# Nanobody swaps against the RNA-binding protein KhpA

The target was the bacterial RNA-binding protein KhpA.

Target sequence: MRDFLELIVKNIVDLPDKVVVDESEDDYGKVVLSISVDKTDMGKIIGKEGRIIKAVRDLVKILAVKANRRVNVQLTETD

Starting nanobody, numbered sequentially along the chain: QVQLVESGGGLVQAGGSLRLSCAASRSTSGIDIDGWYRQAPGKQRELVADIFSSGGTLYADSVKGRFTIARDNAKNTAYLQMNSLKPEDTAVYYCNAWDLARGAPELWGQGTQVTVSS

Here is the predicted structure of the unmutated complex.
């Protein structure tokens, strides 16, 4: 799931070398994938009304269901 | 600021039913409601039910067969149908969502109290 998400994000953004995907797990076994990108690429990942990040989340969640895992995908805010 | 509003809680006798609702404070397509959690007195918050955009669902073992999660995408509202309620279902129930237009930061509601008396 992490490698798939990273591949997609790197192909959407202008600065793929700035892409980081962190994986963690909550107390209930849900995988949390946090995407970090260059600030100038945030809008490309979110898309109009969140349509891009929604599509990415939907795809990753399909993979998680096949693997019998729960997952969440979010962007990490950067200052 | 978008807020989640839970409703439908209350007092019910064991064996009874309740239907919880969760809606965003603004009707926008940018909010992705994922599911329900609950926190009983003196316990940690626990997952009750998830619903995925694909339509897949996941339930905690303690509620399987009794609770049903559903989502109305037109209203951007999630529902939790709770049947055959037991005293151990007593808790504050929270819905959980993500603000996709803001990069999917996590959102929680204020919670709705469910009390099941014997």
């Amino acid at each position: 799931m992490r490698d798939f998400l990273e591949l997609i994000v790197k192909n959407i953004v202008d600065l793929p070398d700035k892409v980081v995907v962190d994986e963690s797990e909550d107390d209930y076994g849900k995988v949390v994938l946090s995407i970090s990108v260059d600030k100038t690429d945030m809008g490309k990942i979110i898309g109009k009304e969140g349509r891009i990040i929604k599509a990415v989340r939907d795809l990753v969640k399909i993979l998680a269901v096949k693997a019998n895992r729960r997952v969440n995908v979010q962007l990490t805010e950067t200052d | 600021q978008v807020q989640l509003v839970e409703s439908g809680g209350g007092l019910v006798q064991a064996g009874g039913s309740l239907r919880l609702s969760c809606a965003a404070s603004r009707s926008t397509s940018g909010i992705d409601i994922d599911g329900w959690y609950r926190q009983a007195p003196g316990k940690q918050r626990e997952l009750v039910a998830d619903i995925f955009s694909s339509g897949g669902t996941l339930y905690a073992d303690s509620v399987k067969g009794r609770f049903t999660i559903a989502r109305d995408n037109a209203k951007n509202t999630a529902y939790l149908q709770m049947n055959s309620l037991k005293p151990e279902d007593t808790a504050v129930y929270y819905c959980n969502a993500w603000d996709l237009a803001r990069g999917a930061p996590e959102l929680w509601g204020q919670g709705t109290q469910v009390t099941v008396s014997s």

All structures and effects on binding below came from a computational model, and none was measured.

## Trial 1: S54→Y

Binder S54, in CDR2, only grazed the target's I62. Swapping it for tyrosine left predicted binding about the same, so the starting design remained the running best. Y54 packed against I62, while the target's Q74 traded its contact with binder A104 for one with W98. The extra packing apparently brought no net benefit.

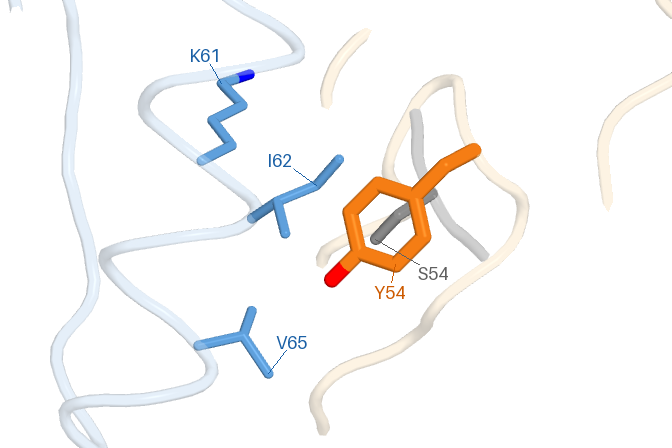
S54→Y beside target K61, I62 and V65, with the old side chain in gray, the new one in orange and target residues in blue. Dashes in these pictures mark polar contacts in a single prediction; only those that persist from model to model count as bonds in the text.

## Trial 2: S53→N

The neighboring CDR2 residue, S53, hydrogen-bonded to D58 on a target helix. With asparagine there, the modelled interface was essentially unchanged, and the swap was not kept. N53 preserved the hydrogen bond and also rested against D58, suggesting that either small polar side chain could do the job.

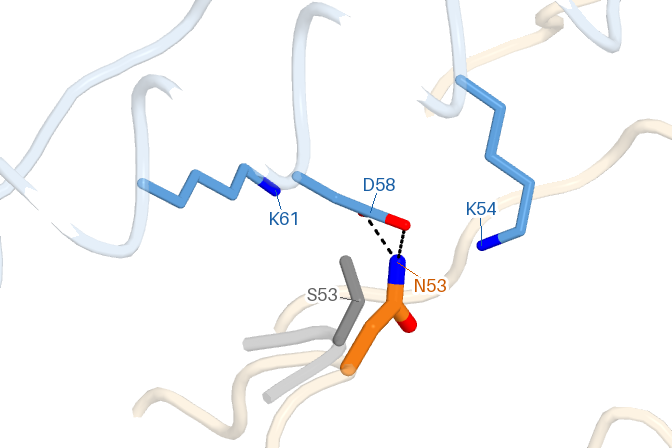
S53→N with the target's K54, D58 and K61.

## Trial 3: D50→F, W98→S and G103→L

In CDR2, D50 formed a salt bridge with the target's R70. In CDR3, W98 lay against target R57 and N72, and G103 shared a backbone hydrogen bond with target L75. The triple swap was predicted to weaken binding and was dropped. The variant could not be placed reliably on the target. Losing a charge pair and a large ring may have hurt, but no single swap could be blamed.

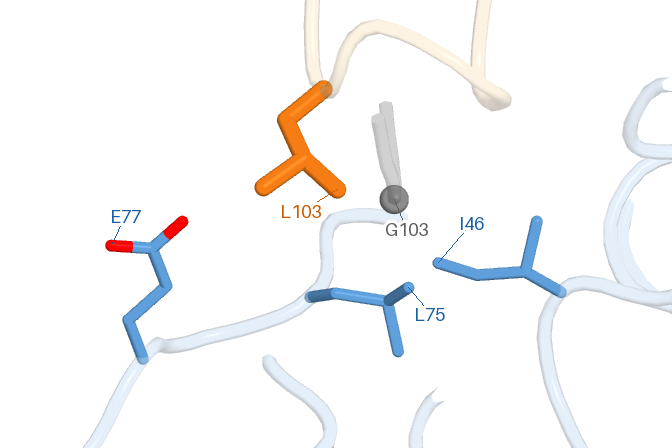
G103→L near target I46, L75 and E77.

## Trial 4: R102→D

R102 in CDR3 made only glancing contact with the target's I46. Reversing its charge gave a poorer predicted binder, and arginine stayed. The variant's binding position was uncertain, and so marginal an original contact did not explain the loss.

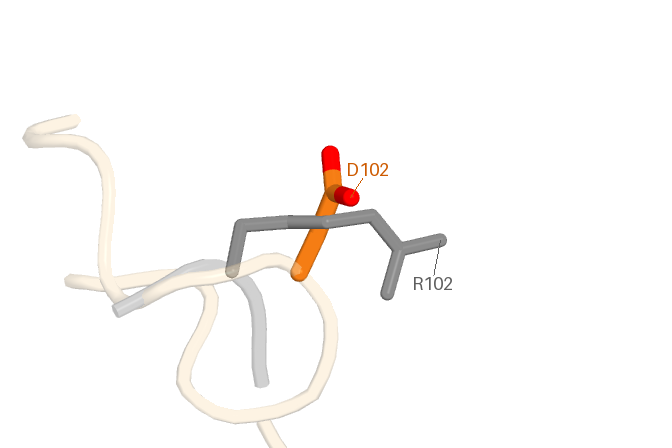
R102→D, with no target residue near enough to be drawn.

## Trial 5: L58→P, L100→E and G103→I

L58 in CDR2 leaned on target R70. In CDR3, L100 packed against the target's helical I53, K54 and R57, and G103 bonded to the backbone of target L75. The modelled interface deteriorated, leaving the running best unchanged. No dependable pose emerged. Proline may have strained the backbone, or glutamate may have suited leucine's packing site poorly, but the effects could not be separated.

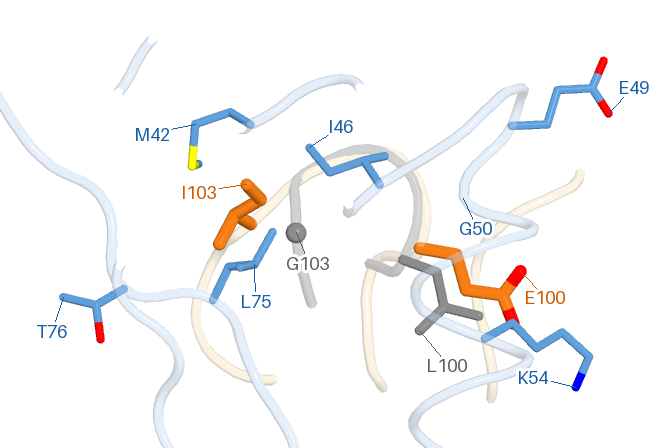
L100→E and G103→I laid onto the earlier design's pose, near target residues including I46, E49, K54 and L75.

## Trial 6: D50→Q

Binder D50 both packed against target R70 and paired with its charge. Glutamine at this CDR2 position was predicted to destabilize the complex and was not adopted. Its contacts could not be assigned with confidence. Since glutamine is polar but neutral, the result suggested that the negative charge mattered here.

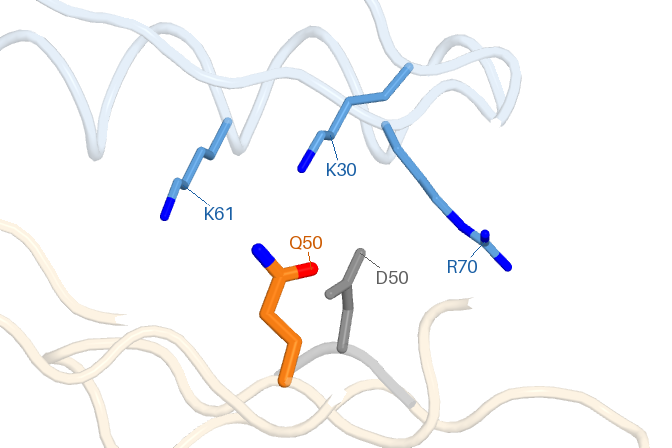
D50→Q alongside target K30, K61 and R70.

## Trial 7: A101→L

A101 in CDR3 touched E49 in a target loop. The leucine variant was about level with the running best by the score, so alanine remained. L101 still touched E49, and framework R45 gained packing against target Y28. However, binder S29 lost its hydrogen bond to E49, and binder L100 lost contact with target R57. The gains and losses may have cancelled.

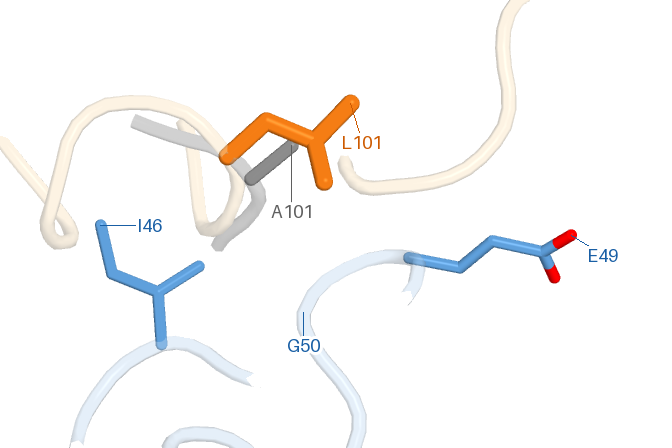
A101→L next to target I46, E49 and G50.

## Trial 8: W98→H

The large ring of W98 in CDR3 rested on the target's helical R57 and strand residue N72. With histidine, the modelled interface improved greatly, and this variant became the running best.

H98 kept both packing contacts and added hydrogen bonds to the same residues. Binder A104 also came against R57, although framework R71 now sat near the like-charged target K54. A smaller ring that can both donate and accept hydrogen bonds probably suited this polar patch better than tryptophan did.

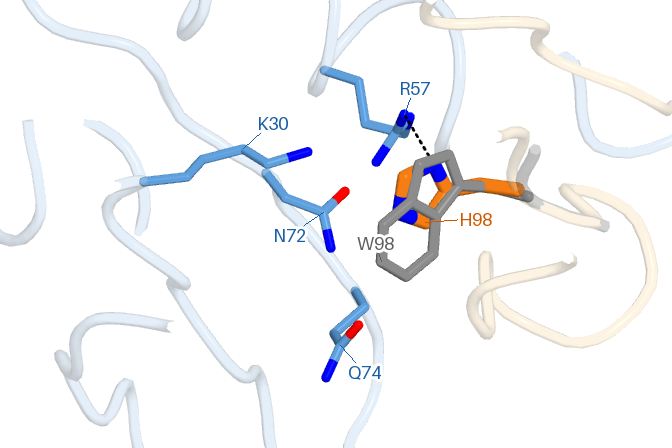
W98→H among target K30, R57, N72 and Q74.

## Trial 9: D50→E, L58→F and P105→K

The CDR2 residues D50 and L58 both met target R70, through a salt bridge and packing respectively, while P105 in CDR3 had no lasting target contact. Together the swaps were predicted to strengthen binding, and all three joined H98 in the running best.

E50 formed salt bridges with both K30 and R70 of the target, and F58 spread across target N68, R69 and R70. K105 found no steady partner, and framework Y37 lost a hydrogen bond to R70. The longer acid and broader ring were plausible contributors, though none of these swaps was tested alone.

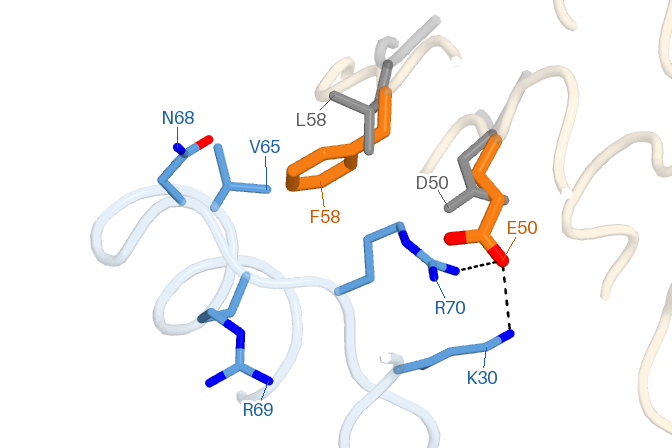
L58→F and D50→E with target K30, V65, N68, R69 and R70.

## Trial 10: H98→W

This trial restored the original tryptophan in CDR3, where H98 now packed against target R57 and N72 and hydrogen-bonded to N72. The result was far inferior by the score, so histidine stayed.

W98 touched target R57, N72 and Q74 but lacked the hydrogen bond. Although binder L100 and A101 gained packing, G103 lost its backbone bond to target L75, and A104 parted from R57 and Q74. The bulky ring seemed to disturb the neighboring stretch of CDR3.

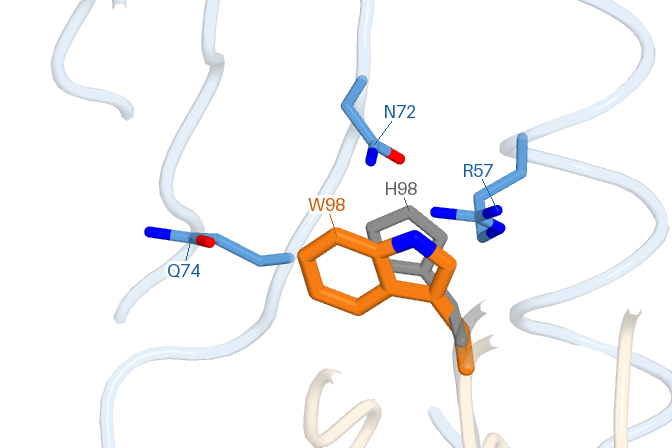
H98→W beside target R57, N72 and Q74.

## Trial 11: G56→A, L100→R and K105→P

G56 in CDR2 just brushed target V65. In CDR3, L100 sat against target G50, I53 and K54, while K105 had no persistent contact. The combination was a much poorer predicted binder and was discarded. With no trustworthy pose, any explanation was tentative. Arginine may have been repelled near the target's K54 and R57, but the other swaps also restricted backbone freedom.

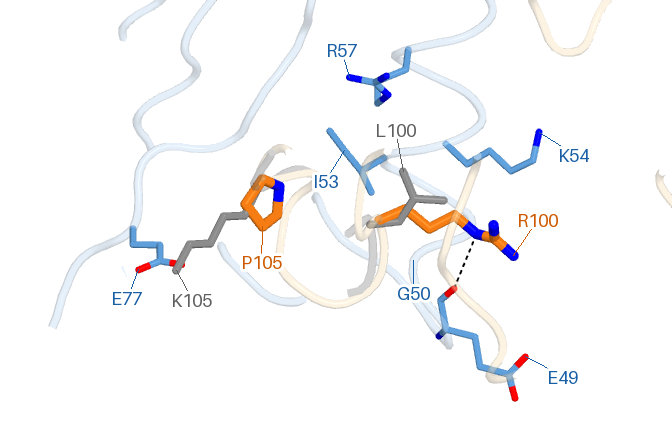
L100→R and K105→P with target residues including I53, K54, R57 and E77.

## Trial 12: G56→T, L100→Y and A104→T

Binder G56 lay at the fringe of target V65, L100 covered target G50, I53 and K54, and A104 in CDR3 touched target R57 and Q74. The modelled interface deteriorated sharply, and none of the swaps was kept.

T56 made no steady contact. Y100 retained leucine's partners and hydrogen-bonded to R57, while T104 shifted to I53 and bonded to the backbone of target L75. Despite further gains elsewhere, binder D32 lost its salt bridge to R57, and framework Y37 left target Y28. The added bulk may have shifted the binder, buying new contacts at the cost of more useful ones.

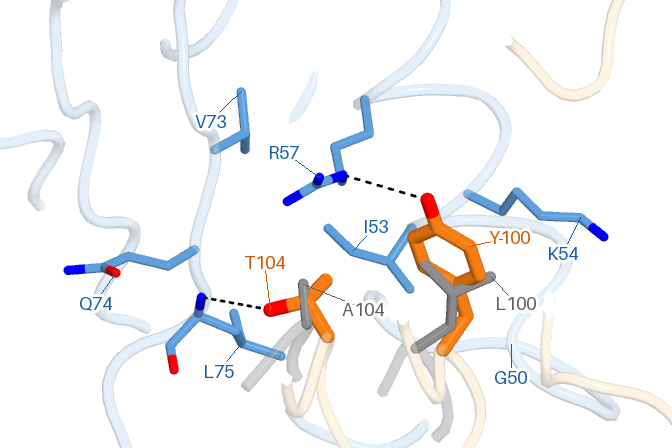
L100→Y and A104→T amid target residues including I53, R57, Q74 and L75.

## Trial 13: G103→L

G103 in CDR3 held the target's strand residue L75 through a backbone-to-backbone hydrogen bond. Leucine alone was predicted to weaken binding, so glycine was retained. L103 kept that bond and added packing against target M42, L75 and E77. Binder Y37 regained its hydrogen bond to target R70, but A104 lost contact with target R57. The contacts did not readily explain the decline, though the loop may have needed glycine's flexibility.

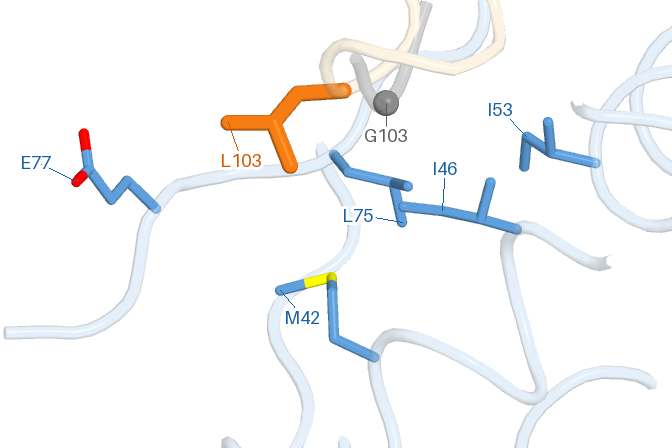
G103→L surrounded by target M42, I46, I53, L75 and E77.

## Trial 14: F52→K

F52 in CDR2 lay on K61 and V65 of a target helix. Lysine made little difference to predicted binding, and the running best stood. K52 touched only V65, and binder D32 lost its salt bridge to target K54. The aromatic ring appeared dispensable, perhaps because lysine's carbon chain supplied some of its packing.

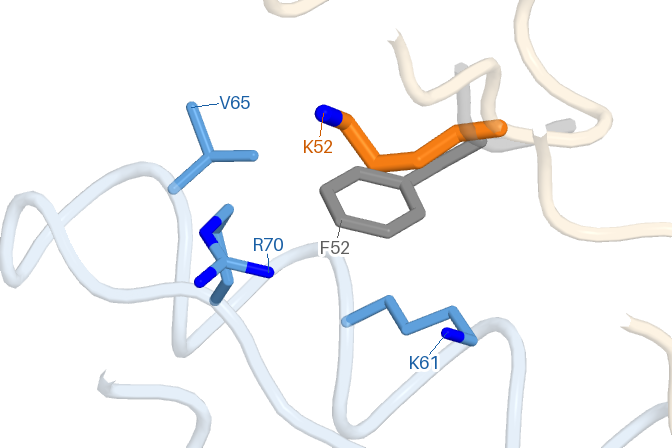
F52→K near target K61, V65 and R70.

## Trial 15: H98→I

Binder H98 combined packing against target R57 and N72 with a hydrogen bond to N72. Isoleucine was predicted to destabilize the complex severely and was not carried forward. I98 touched only R57. Binder D32 lost its salt bridge to R57, and framework Y37 and R45 came off target Y28, despite new contacts from binder Q44 and E50. Taken with the tryptophan results, this suggested that histidine's shape and polarity mattered, beyond simply being smaller.

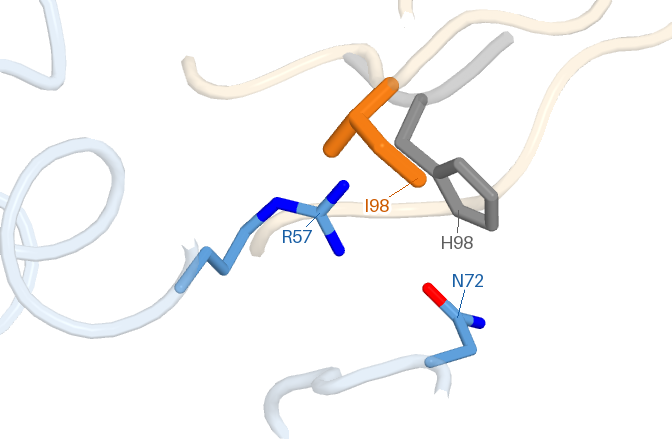
H98→I with target R57 and N72.

## Trial 16: F52→L

In the running best, F52 of CDR2 still spanned target K61 and V65. The leucine variant was superior by the score and became the new running best. L52 packed against K61 alone, while binder D32 gained packing against target K54. A more compact, uncharged side chain may have let the nearby CDR1 settle against the helix, whereas lysine had cost D32 a contact.

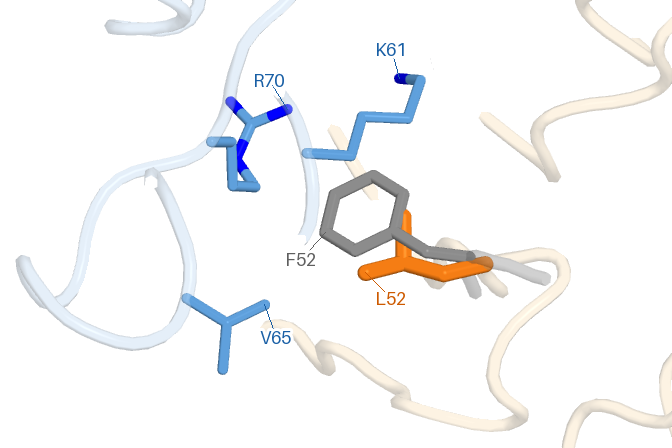
F52→L beside target K61, V65 and R70.

## Trial 17: D32→Y

D32 in CDR1 formed salt bridges with target K54 and R57, though it also sat near the like-charged target D58. Tyrosine made a poorer predicted binder, so aspartate stayed. Y32 scarcely reached K54. Binder E50 gained a salt bridge to target K61 and L100 gained packing against R57, but these apparently did not make up for the lost charge pairs.

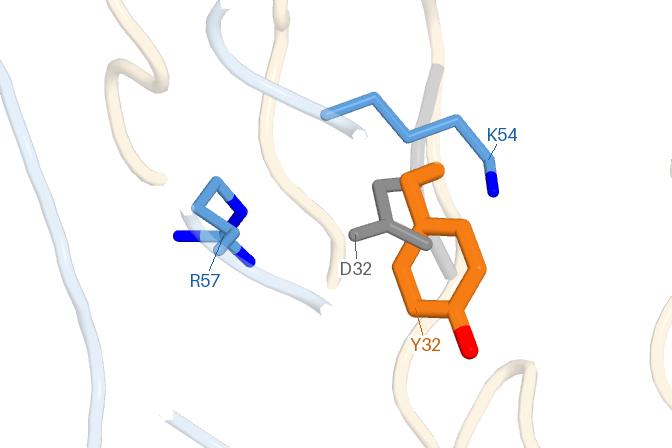
D32→Y next to target K54 and R57.

## Trial 18: D34→W, S53→E and G103→A

D34 in CDR1 paired with the charges of target K30 and R57. S53 in CDR2 hydrogen-bonded to target K54 and D58, and G103 in CDR3 to the backbone of target L75. These swaps were predicted to weaken binding greatly and were dropped. The variant had no reliable placement. Replacing a salt-bridging acid with a large ring, or putting glutamate beside D58, could have been costly, but their shares were unknown.

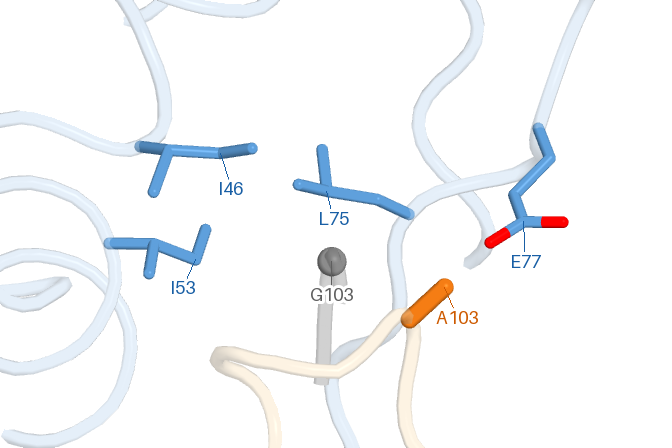
G103→A with target I46, I53, L75 and E77.

## Trial 19: S53→L

Binder S53 in CDR2 made hydrogen bonds to the target's helical K54 and D58. With leucine, the modelled interface deteriorated, and serine was kept. L53 packed against both residues without bonding to either, and binder D32 lost its packing and salt bridge with K54. Given the earlier tolerance of asparagine, this position seemed to prefer a side chain that could hydrogen-bond.

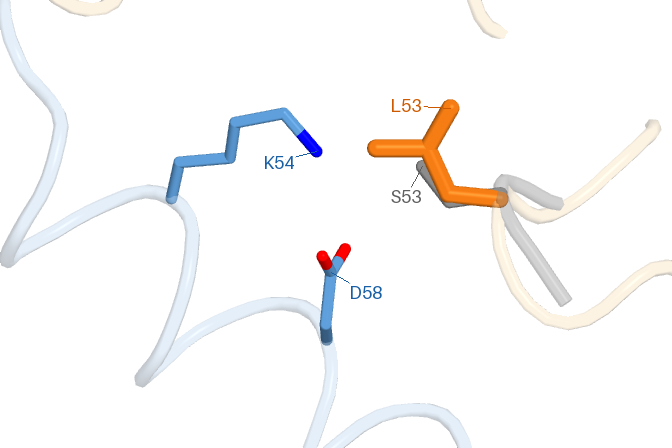
S53→L alongside target K54 and D58.

## The overall best design

The best design came from trial 16 and carried D50→E, F52→L, L58→F, W98→H and P105→K. It was a far better predicted binder than the starting nanobody, and its interface was modelled with confidence.

Final sequence: QVQLVESGGGLVQAGGSLRLSCAASRSTSGIDIDGWYRQAPGKQRELVAEILSSGGTFYADSVKGRFTIARDNAKNTAYLQMNSLKPEDTAVYYCNAHDLARGAKELWGQGTQVTVSS

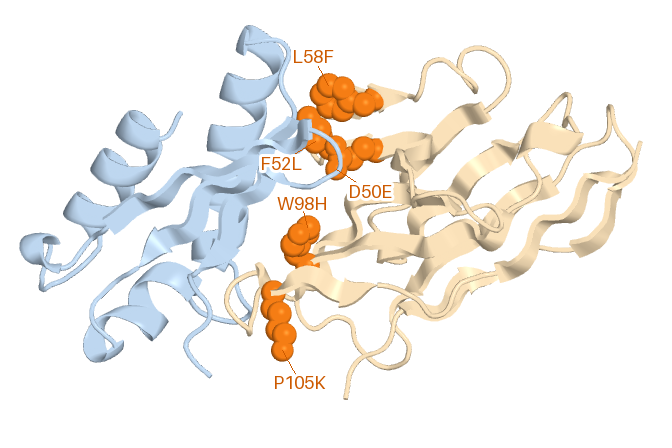
The whole final complex, with the target in pale blue, the binder in pale orange and the side chains changed from the start as orange spheres.

## What the predictions favored against KhpA

The predictions favored acidic binder residues facing the target's lysines and arginines. D32 paired with target K54 and R57, D34 with K30 and R57, and E50 with K30 and R70. Single swaps supported keeping an acid at binder positions 32 and 50, while D34 was changed only in combination.

The clearest preference was for histidine at binder position 98, packed against target R57 and hydrogen-bonded to N72. Binder position 53 suited a small, neutral hydrogen-bonding residue, position 52 did best with leucine against target K61, and position 103 favored glycine, bonded to the backbone of target L75.

Packing completed the modelled interface: binder L100 lay on target G50, I53 and K54, binder A104 on R57 and Q74, binder L47 and F58 on R70, and framework Y37 and R45 on Y28. None of these binder positions was tested alone.

The predictions argued against removing the paired acids, placing tryptophan or isoleucine at binder position 98, putting leucine at 53 or 103, or reversing the charge of R102. Combinations with a charged or aromatic residue at 100 also fared poorly. Extra contacts alone were a weak guide, since larger side chains often touched more of KhpA without improving predicted binding.